# Shaping a nanobody against beta-ketoacyl-ACP reductase

The target is a bacterial beta-ketoacyl-ACP reductase: MIKERKGKIIFLSSVVATSGNAGQVNYCASKAGIEAMCKSIAREVSHRGITVNCVAPGFISTEMTDDLPSELKEKLAEAIPMNRFGSPQDVAEAVFFLSSEKASYITGTVLNVNGGMLMS

The starting nanobody, numbered sequentially along its chain, is: QVQLVESGGGLVQAGGSLRLSCAASGSVPSDAVFGWYRQAPGKQRELVAAIRGGVLRAYADSVKGRFTISRDNAKNTVYLQMNSLKPGDTAVYYCNLHNFPDGKNYEYWGQGTQVTVSS

Computed backbone of the complex, before any changes:
């Protein structure tokens, strides 16, 4: 999913698949492909003051994950360095920041929002 | 619809190793949750290990440091490497999958594979 706000473009590497559309799944088929697309577009539009970044969510708690057995959920959460699943709000705050004027010198990057599940 | 087929079970002496495989048929996204469970005679089925996204791995306390779960996304296969096996690890081991293709949790189980550890 692509969001634009006053010269800000933000890609989401996995959340689009949860919107329930097969065409959206094709758009997010590869994390590496989305990251490369993000960087290529950033290079092409930077001279116009447009930033292009990607948010890469980790394990986000949703209605779907609420149906997992509680022992399984607990053990998976223990395996995340921050000891919890992320929330949709955690992702939304990252998107909001990258779309704000406070992020005006940030472009071509991937921001992991994953509680330390993957460190880069 | 997804089918799970386990293999790699058998008889092994205490201290030995086995590698279980669980091959999934059909389309399984990378964010699905695979698990290995086991059930000894007269006992409840218990979680052994789980993996999501190829990187998030969780283990029962009784197997930490001895068992390793992994996933090969290209082959749609999940493995359980079992080292330093003990007679108490004797059980039928089941592969489990939670899949979310349309936002709903769909659960699948394999038929199980017997692991027997002799002393």
């Amino acid at each position: 999913m692509i969001k634009e706000r006053k010269g800000k473009i933000i890609f989401l590497s996995s959340v689009v698949a949860t919107s329930g559309n097969a065409g959206q799944v094709n758009y997010c088929a590869s994390k590496a492909g989305i990251e490369a697309m993000c960087k290529s577009i950033a290079r092409e539009v930077s001279h116009r003051g447009i930033t292009v970044n990607c948010v890469a969510p980790g394990f986000i708690s949703t209605e779907m994950t609420d149906d997992l057995p509680s022992e399984l959920k607990e053990k998976l959460a223990e395996a995340i360095p921050m000891n919890r699943f992320g929330s949709p709000q955690d992702v939304a705050e990252a998107v909001f920041f990258l779309s704000s004027e406070k992020a005006s010198y940030i472009t071509g990057t991937v921001l992991n929002v994953n509680g330390g599940m993957l460190m880069s | 619809q997804v089918q799970l087929v386990e293999s790699g079970g058998g008889l092994v002496q205490a201290g030995g190793s086995l590698r279980l495989s669980c091959a999934a048929s059909g389309s399984v996204p990378s964010d699905a949750v695979f698990g290995w469970y086991r059930q000894a005679p007269g006992k409840q089925r218990e979680l052994v290990a789980a993996i999501r996204g190829g990187v998030l791995r969780a283990y029962a306390d009784s197997v930490k440091g001895r068992f390793t779960i992994s996933r090969d996304n290209a082959k749609n296969t999940v493995y359980l490497q079992m080292n330093s096996l003990k007679p108490g690890d004797t059980a039928v081991y089941y592969c489990n999958l939670h899949n979310f293709p349309d936002g709903k949790n769909y659960e699948y189980w394999g038929q199980g594979t017997q692991v027997t550890v002799s002393s």

All structures here are computed, and the effect of each substitution is inferred from a prediction rather than measured.

## The CDR2 and CDR3 loops

What happens when the binder takes R52->L in CDR2 and G103->W in CDR3? R52 rests against target F59, while G103 only grazes target M64. Predicted affinity is about the same, so the starting design remains the template, the best design so far on which each mutant is built. L52 keeps the F59 contact and W103 settles against M64. Leucine can probably stand in for the hydrocarbon stem of arginine, and the added tryptophan surface brings no evident benefit.

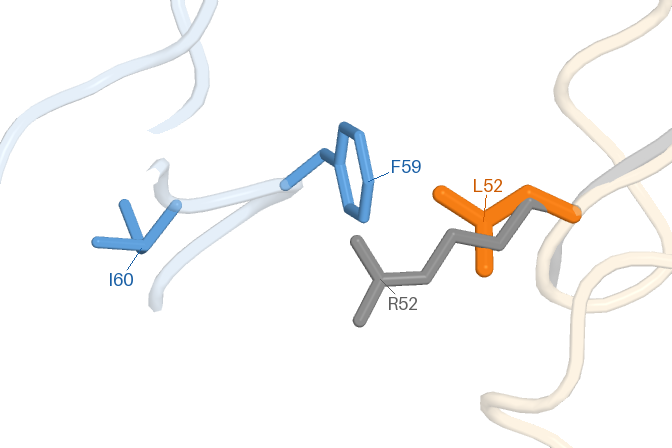
R52->L beside target F59 and I60, with the old side chain in gray, the new one in orange and target residues in blue. Throughout, dashed lines are the polar contacts of just the one model drawn; the text goes by what most predictions agree on, which may be fewer bonds.

How does CDR2 respond to L56->K together with R57->K? L56 lies among target F59, L76, A79, I80 and M117, and R57 just brushes A79. The modelled interaction gets far weaker, and the mutant cannot be placed reliably on the target. The likelier cause is the lysine at 56, since burying a charge among nonpolar side chains is costly, whereas position 57 keeps its charge. The pairing leaves this unproven.

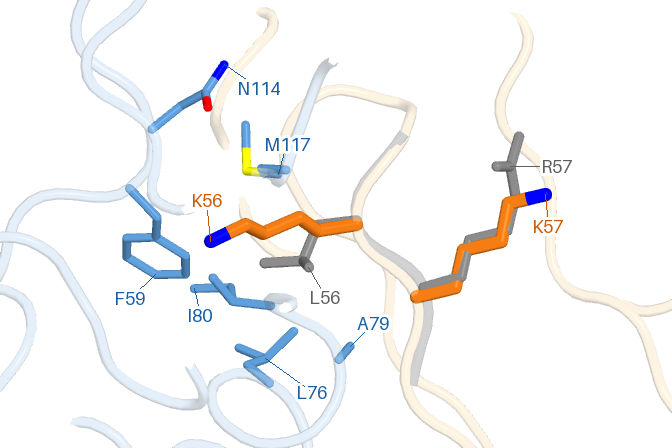
L56->K and R57->K laid onto the template's pose, near target F59, L76, A79, I80 and M117.

What about A58->M with H98->V? The binder's A58 sits against target K75 and L76, and its H98 against target L68 and P69. This pair is predicted to impair binding severely, and no dependable arrangement of the complex emerges. Methionine may be too long for the space beside the helix, or valine too short to replace the histidine ring, or both.

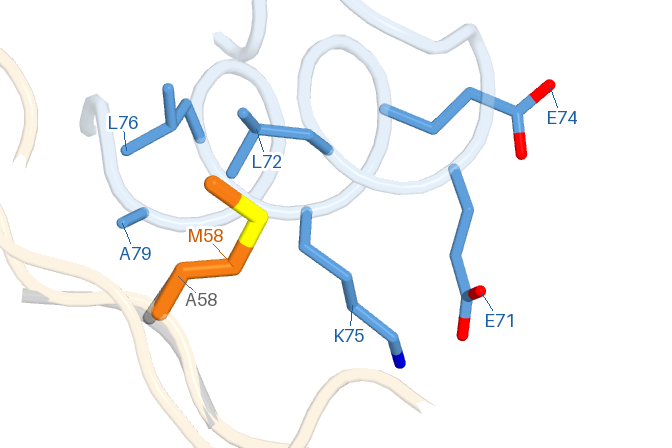
A58->M laid onto the template's pose, with target L72, K75, L76 and A79.

What do P101->T and N105->R do for CDR3? P101 has no consistent partner, and N105 leans on target D67. Predicted affinity is higher, and this mutant becomes the template. R105 forms a salt bridge with D67, hydrogen-bonds to its backbone and reaches target L68, while T101 lightly touches target S19 and G20. The binder also repositions, bringing its F100 against target T65. A long, positive side chain suits an exposed aspartate, but removing proline may also let the loop settle differently, so the credit belongs to the pair.

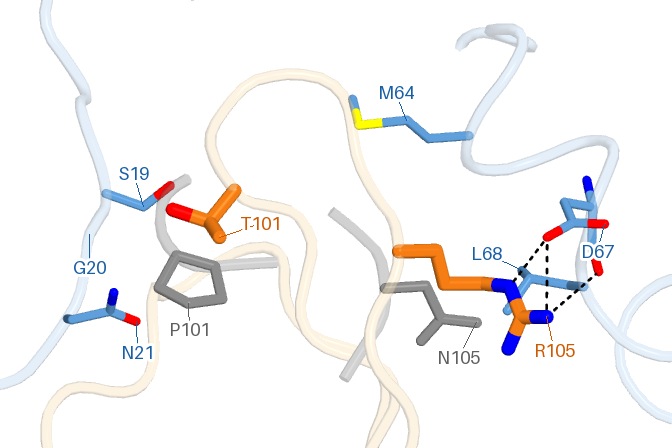
N105->R and P101->T with target S19, G20, D67 and L68.

## Along the target from M64 to L76

How does the template fare with V33->I in CDR1 plus G103->W? V33 contacts target L72, and G103 skims target M64. The modelled interaction is essentially unchanged, and neither substitution is kept. I33 spreads across target L68, L72 and L76, while W103 hardly engages M64. Touching more hydrophobic residues evidently does not guarantee a predicted gain.

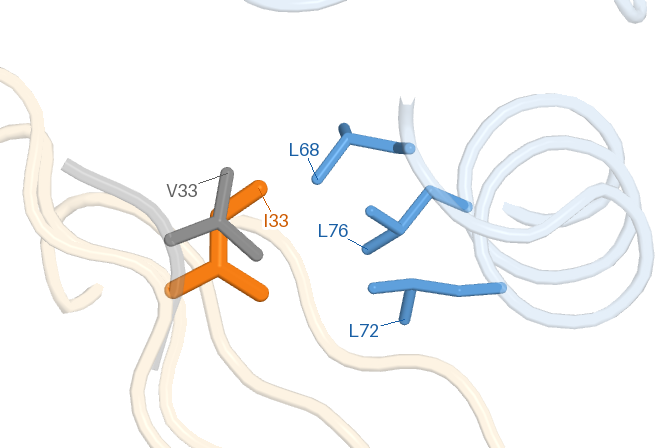
V33->I beside target L68, L72 and L76.

What follows from A58->V alone, where the binder's alanine meets target K75 and L76? The modelled interface deteriorates. V58 touches the same two residues, but binder L56 loses its contact with target I80. The branched side chain probably holds this part of CDR2 away from the helix. Limited room here would also fit the earlier mutant carrying methionine at 58.

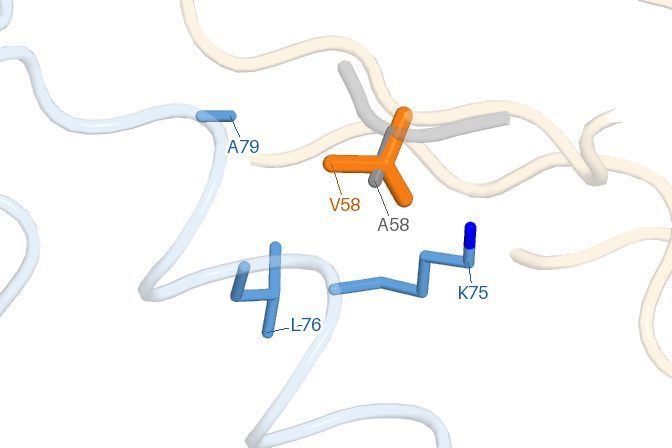
A58->V facing target K75, L76 and A79.

What is the effect of Y59->N with K104->M? The binder's Y59 makes only glancing contact with target K75, as its K104 does with target M64. The result is a large predicted loss, with no trustworthy placement of the binder. Such faint contacts do not explain it. One or both residues might support the nanobody's own loop structure.

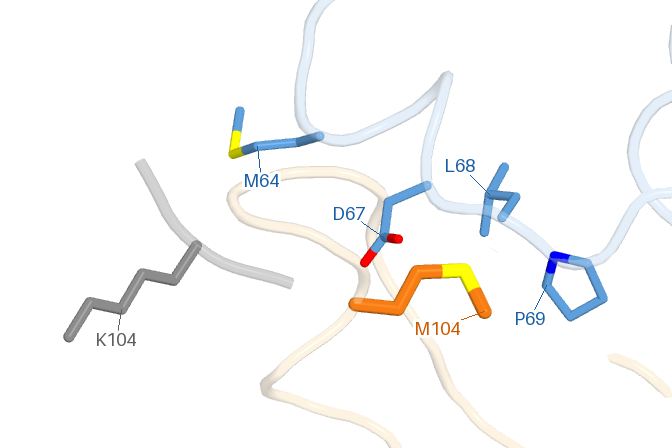
K104->M laid onto the template's pose, near target M64, D67, L68 and P69.

What if both R52->N and R105->H are made? R52 lies against target F59, while R105 has its salt bridge and backbone hydrogen bond to target D67 and touches L68. Predicted affinity holds level, and the template stays. N52 still meets F59, and H105 remains against D67 and L68 without either polar bond. As the binder moves, its V33 reaches target F59 and its V55 reaches target M117. These contacts may offset the lost bonds, or those bonds may contribute little.

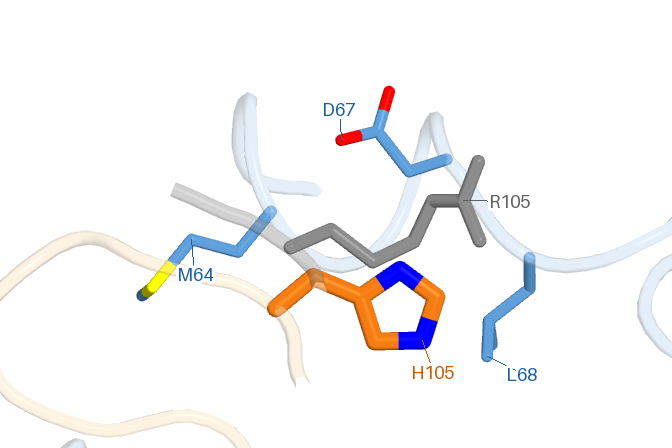
R105->H with target M64, D67 and L68.

## CDR1 and the CDR3 tip

What does S27->P do in CDR1, where the serine hydrogen-bonds to the backbone of target G20 and N21? It makes no appreciable difference to predicted binding and is not carried forward. The binder shifts, and P27 has no lasting contact with the target. Hydrogen bonds at the rim of an interface compete with water, which may be why these are dispensable.

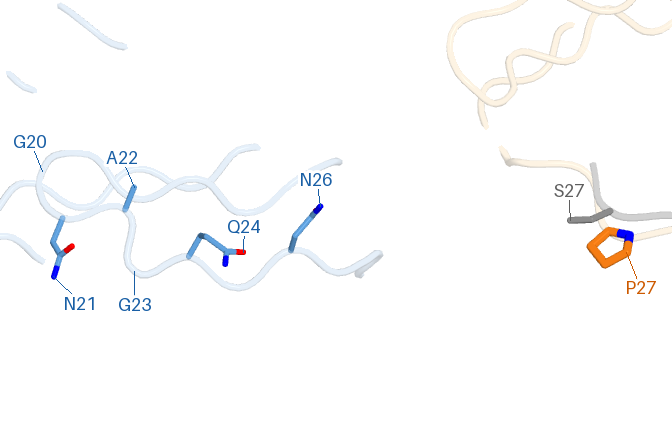
S27->P near target G20, N21, A22 and G23.

And D31->P, at a CDR1 residue with no regular target contact in this template? The modelled interaction is about as strong as before, so the aspartate stays. P31 finds no partner either, although a change in the binder's position brings its D61 near the similarly charged target E78. Position 31 seems to bear little of the load in this arrangement.

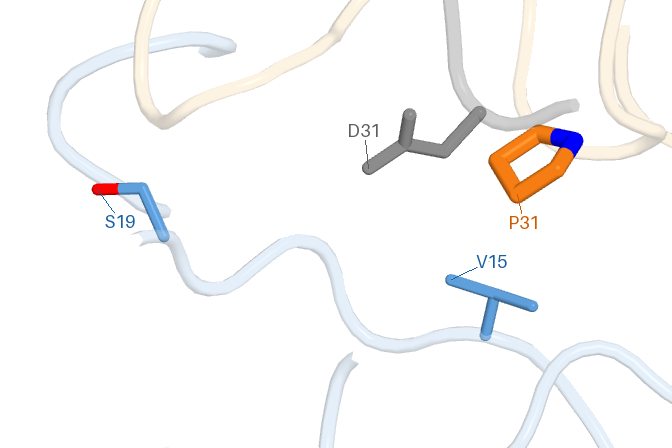
D31->P with target V15 and S19.

How does G103->N turn out, given that this binder glycine only brushes target M64? There is neither a predicted gain nor a loss, and the template is retained. The binder adjusts its position, yet N103 stays just as marginal to M64. Together with the tryptophan mutants, this suggests that position 103 has room for very different side chains.

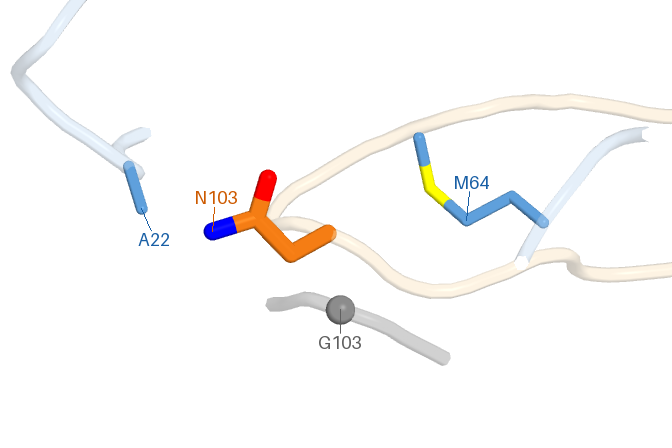
G103->N beside target A22 and M64.

What comes of adding a hydroxyl through F100->Y? The binder's F100 nestles against target M64, T65 and L68. Predicted affinity scarcely moves, and phenylalanine is kept. Y100 retains M64 but trades its other partners for target E63, with which it forms a hydrogen bond. In the altered pose, binder V33 meets target M64, binder A50 meets target L76, and binder R52 hydrogen-bonds to the backbone of target I60. Meanwhile binder L47 leaves target E71, and binder R105 loses its salt bridge. The gains and losses appear to cancel.

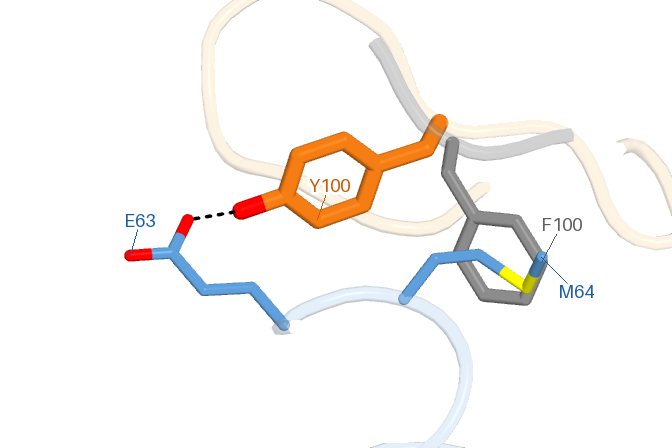
F100->Y with target E63 and M64, the template laid onto the mutant's pose.

## The F59 patch and the neighbouring CDR3 contacts

What happens when R52->L is combined with R105->N, which restores the original asparagine? R52 contacts target F59, and R105 bonds to target D67 while touching L68. The modelled interaction stays comparable, leaving the template in place. With the binder repositioned, L52 touches target F59 and F85, binder V55 also reaches F59, and N105 simply rests on D67. Unless the new contacts compensate, this suggests that R105 alone does not account for the earlier predicted gain.

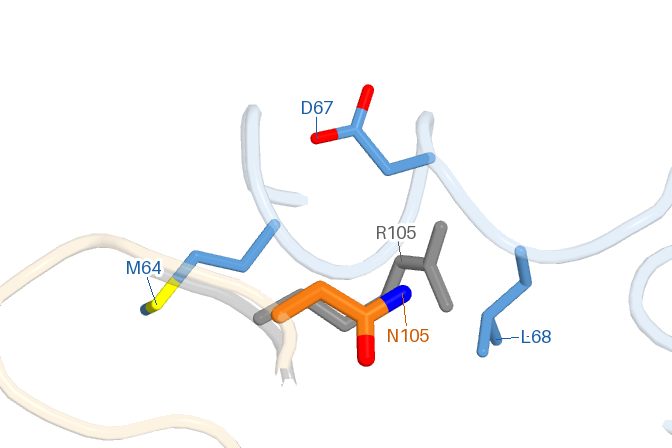
R105->N near target M64, D67 and L68.

What does R52->F do by itself, replacing the arginine that lies on target F59? It is predicted to improve binding, and the mutant becomes the new template. F52 fits against target G58, F59 and M117. The binder resettles so that its V33 gains F59 and its V55 gains M117, while its L56 gives up F59. Leucine and asparagine at 52, each tried alongside other substitutions, bring no such benefit. A broad, flat ring therefore seems to cover this patch in a way that simply removing the charge does not.

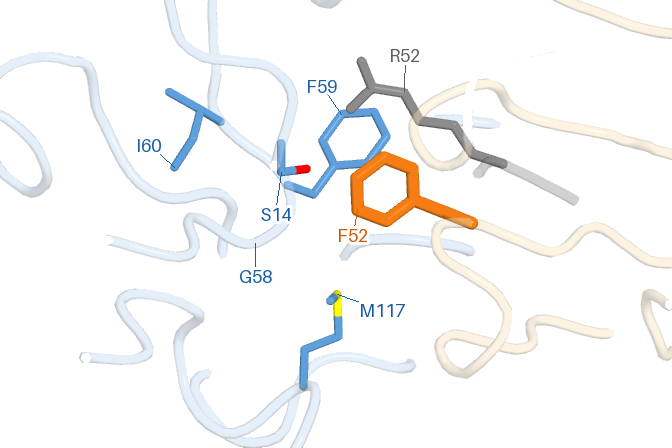
R52->F among target S14, G58, F59, I60 and M117.

How does this template take F100->R, at the ring that contacts target M64, T65 and L68? Predicted affinity is lower. R100 keeps M64 and forms salt bridges with target E63 and D67, but leaves T65 and L68. The interface rearranges too: binder V33 exchanges target F59 for M64 and L68, binder F52 exchanges target G58 for T65, and binder L47 loses target E71. Tyrosine also leaves T65 and L68 without a predicted penalty, so the aromatic ring itself may matter, and exposed salt bridges seem a poor replacement.

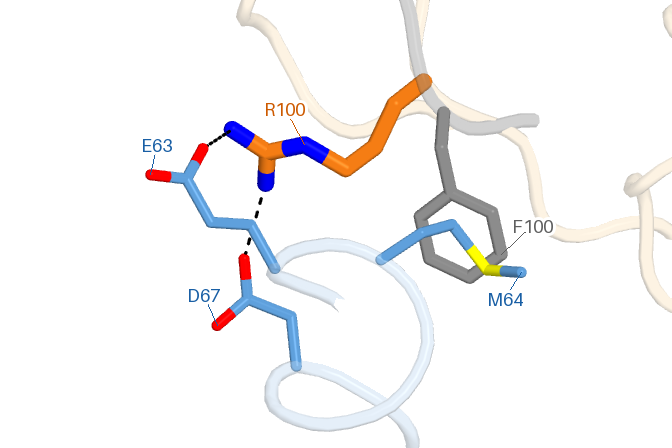
F100->R with target E63, M64 and D67, the template laid onto the mutant's pose.

What about T101->Y, now that this binder threonine has no persistent target contact? Predicted binding is much the same, and threonine stays. Y101 reaches target Y27, but this outlying contact is probably too exposed to add much.

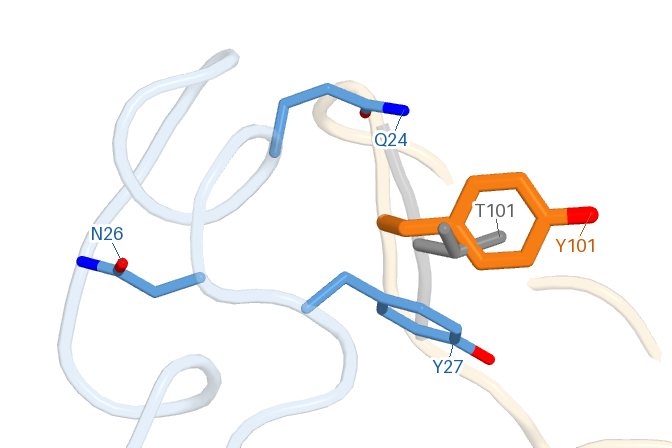
T101->Y near target Q24, N26 and Y27.

## CDR2 between target L76 and L118

What results from A50->I with V55->F? The binder's A50 is only just in reach of target L72 and L76, while its V55 lies against target M117 and L118. The modelled interaction gets weaker. I50 presses on target L72, K75 and L76, but binder A58 loses L76, and F55 holds only L118. Isoleucine may wedge CDR2 off the helix, or phenylalanine may fit poorly beside M117. This mutant cannot separate the two explanations.

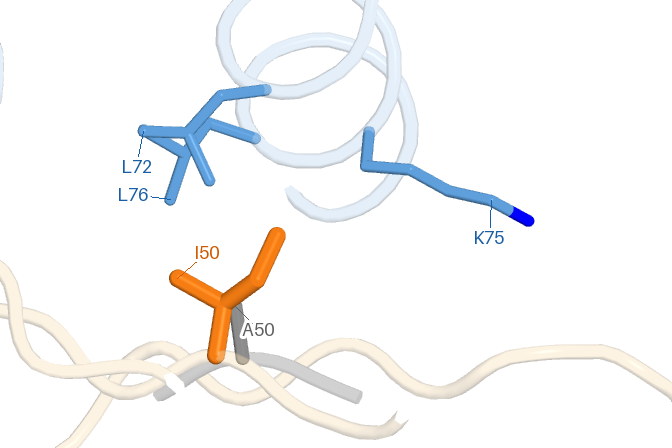
A50->I facing target L72, K75 and L76.

What if the aromatic and aliphatic side chains trade places, through F52->L and L56->Y? F52 covers target G58, F59 and M117, and L56 sits among target L76, A79, I80 and M117. The modelled interface deteriorates sharply. In a changed pose, L52 touches F59 and L76, while Y56 turns to G58, F59 and M117 and hydrogen-bonds to the F59 backbone. Binder V55 also loses target L118. Giving up F52 plausibly explains part of the decline, and the departure of residue 56 from the helix may explain the rest.

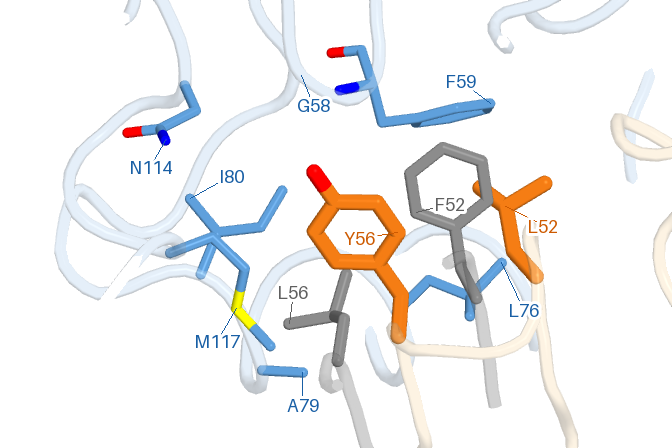
L56->Y and F52->L with target G58, F59, L76, A79, I80 and M117.

## The whole interface

The best design carries R52->F, P101->T and N105->R. Its interface is modelled with confidence, and its predicted affinity is far higher than that of the starting nanobody.

Its sequence is: QVQLVESGGGLVQAGGSLRLSCAASGSVPSDAVFGWYRQAPGKQRELVAAIFGGVLRAYADSVKGRFTISRDNAKNTVYLQMNSLKPGDTAVYYCNLHNFTDGKRYEYWGQGTQVTVSS

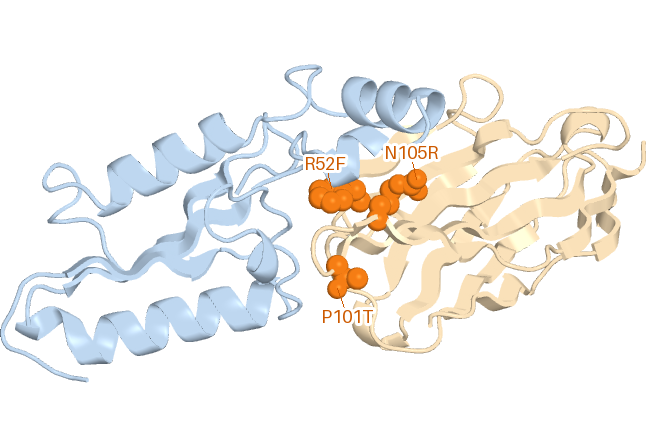
The whole final complex, with the target in pale blue, the binder in pale orange and the side chains that differ from the start as orange spheres.

The predictions favor a binder whose CDR2 fits closely over the target's hydrophobic surface at F59, L76, A79, I80, M117 and L118. Phenylalanine at binder position 52 has the clearest support, since it gives a predicted gain on its own. Alanine is preferred to valine at 58, against the helix. Paired substitutions point, less firmly, to leucine at 56 and compact side chains at 50 and 55.

Along the target from M64 to P69, the predictions favor an aromatic residue at binder position 100, accompanied by H98. Binder T101 and R105 help as a pair, though each position tolerates alternatives. The binder's V33 and L47 cover target L72, and its D61 forms a salt bridge with target K75.

The changes to avoid are extra bulk at 58, arginine at 100, and probably a charge or a large ring at 56. Binder Y59 and K104 are best left alone, because replacing them together brings a large predicted loss. The substitutions tried at 27, 31 and 103 make little difference, so the fit of the hydrophobic centre appears to matter more than added contacts at the rim.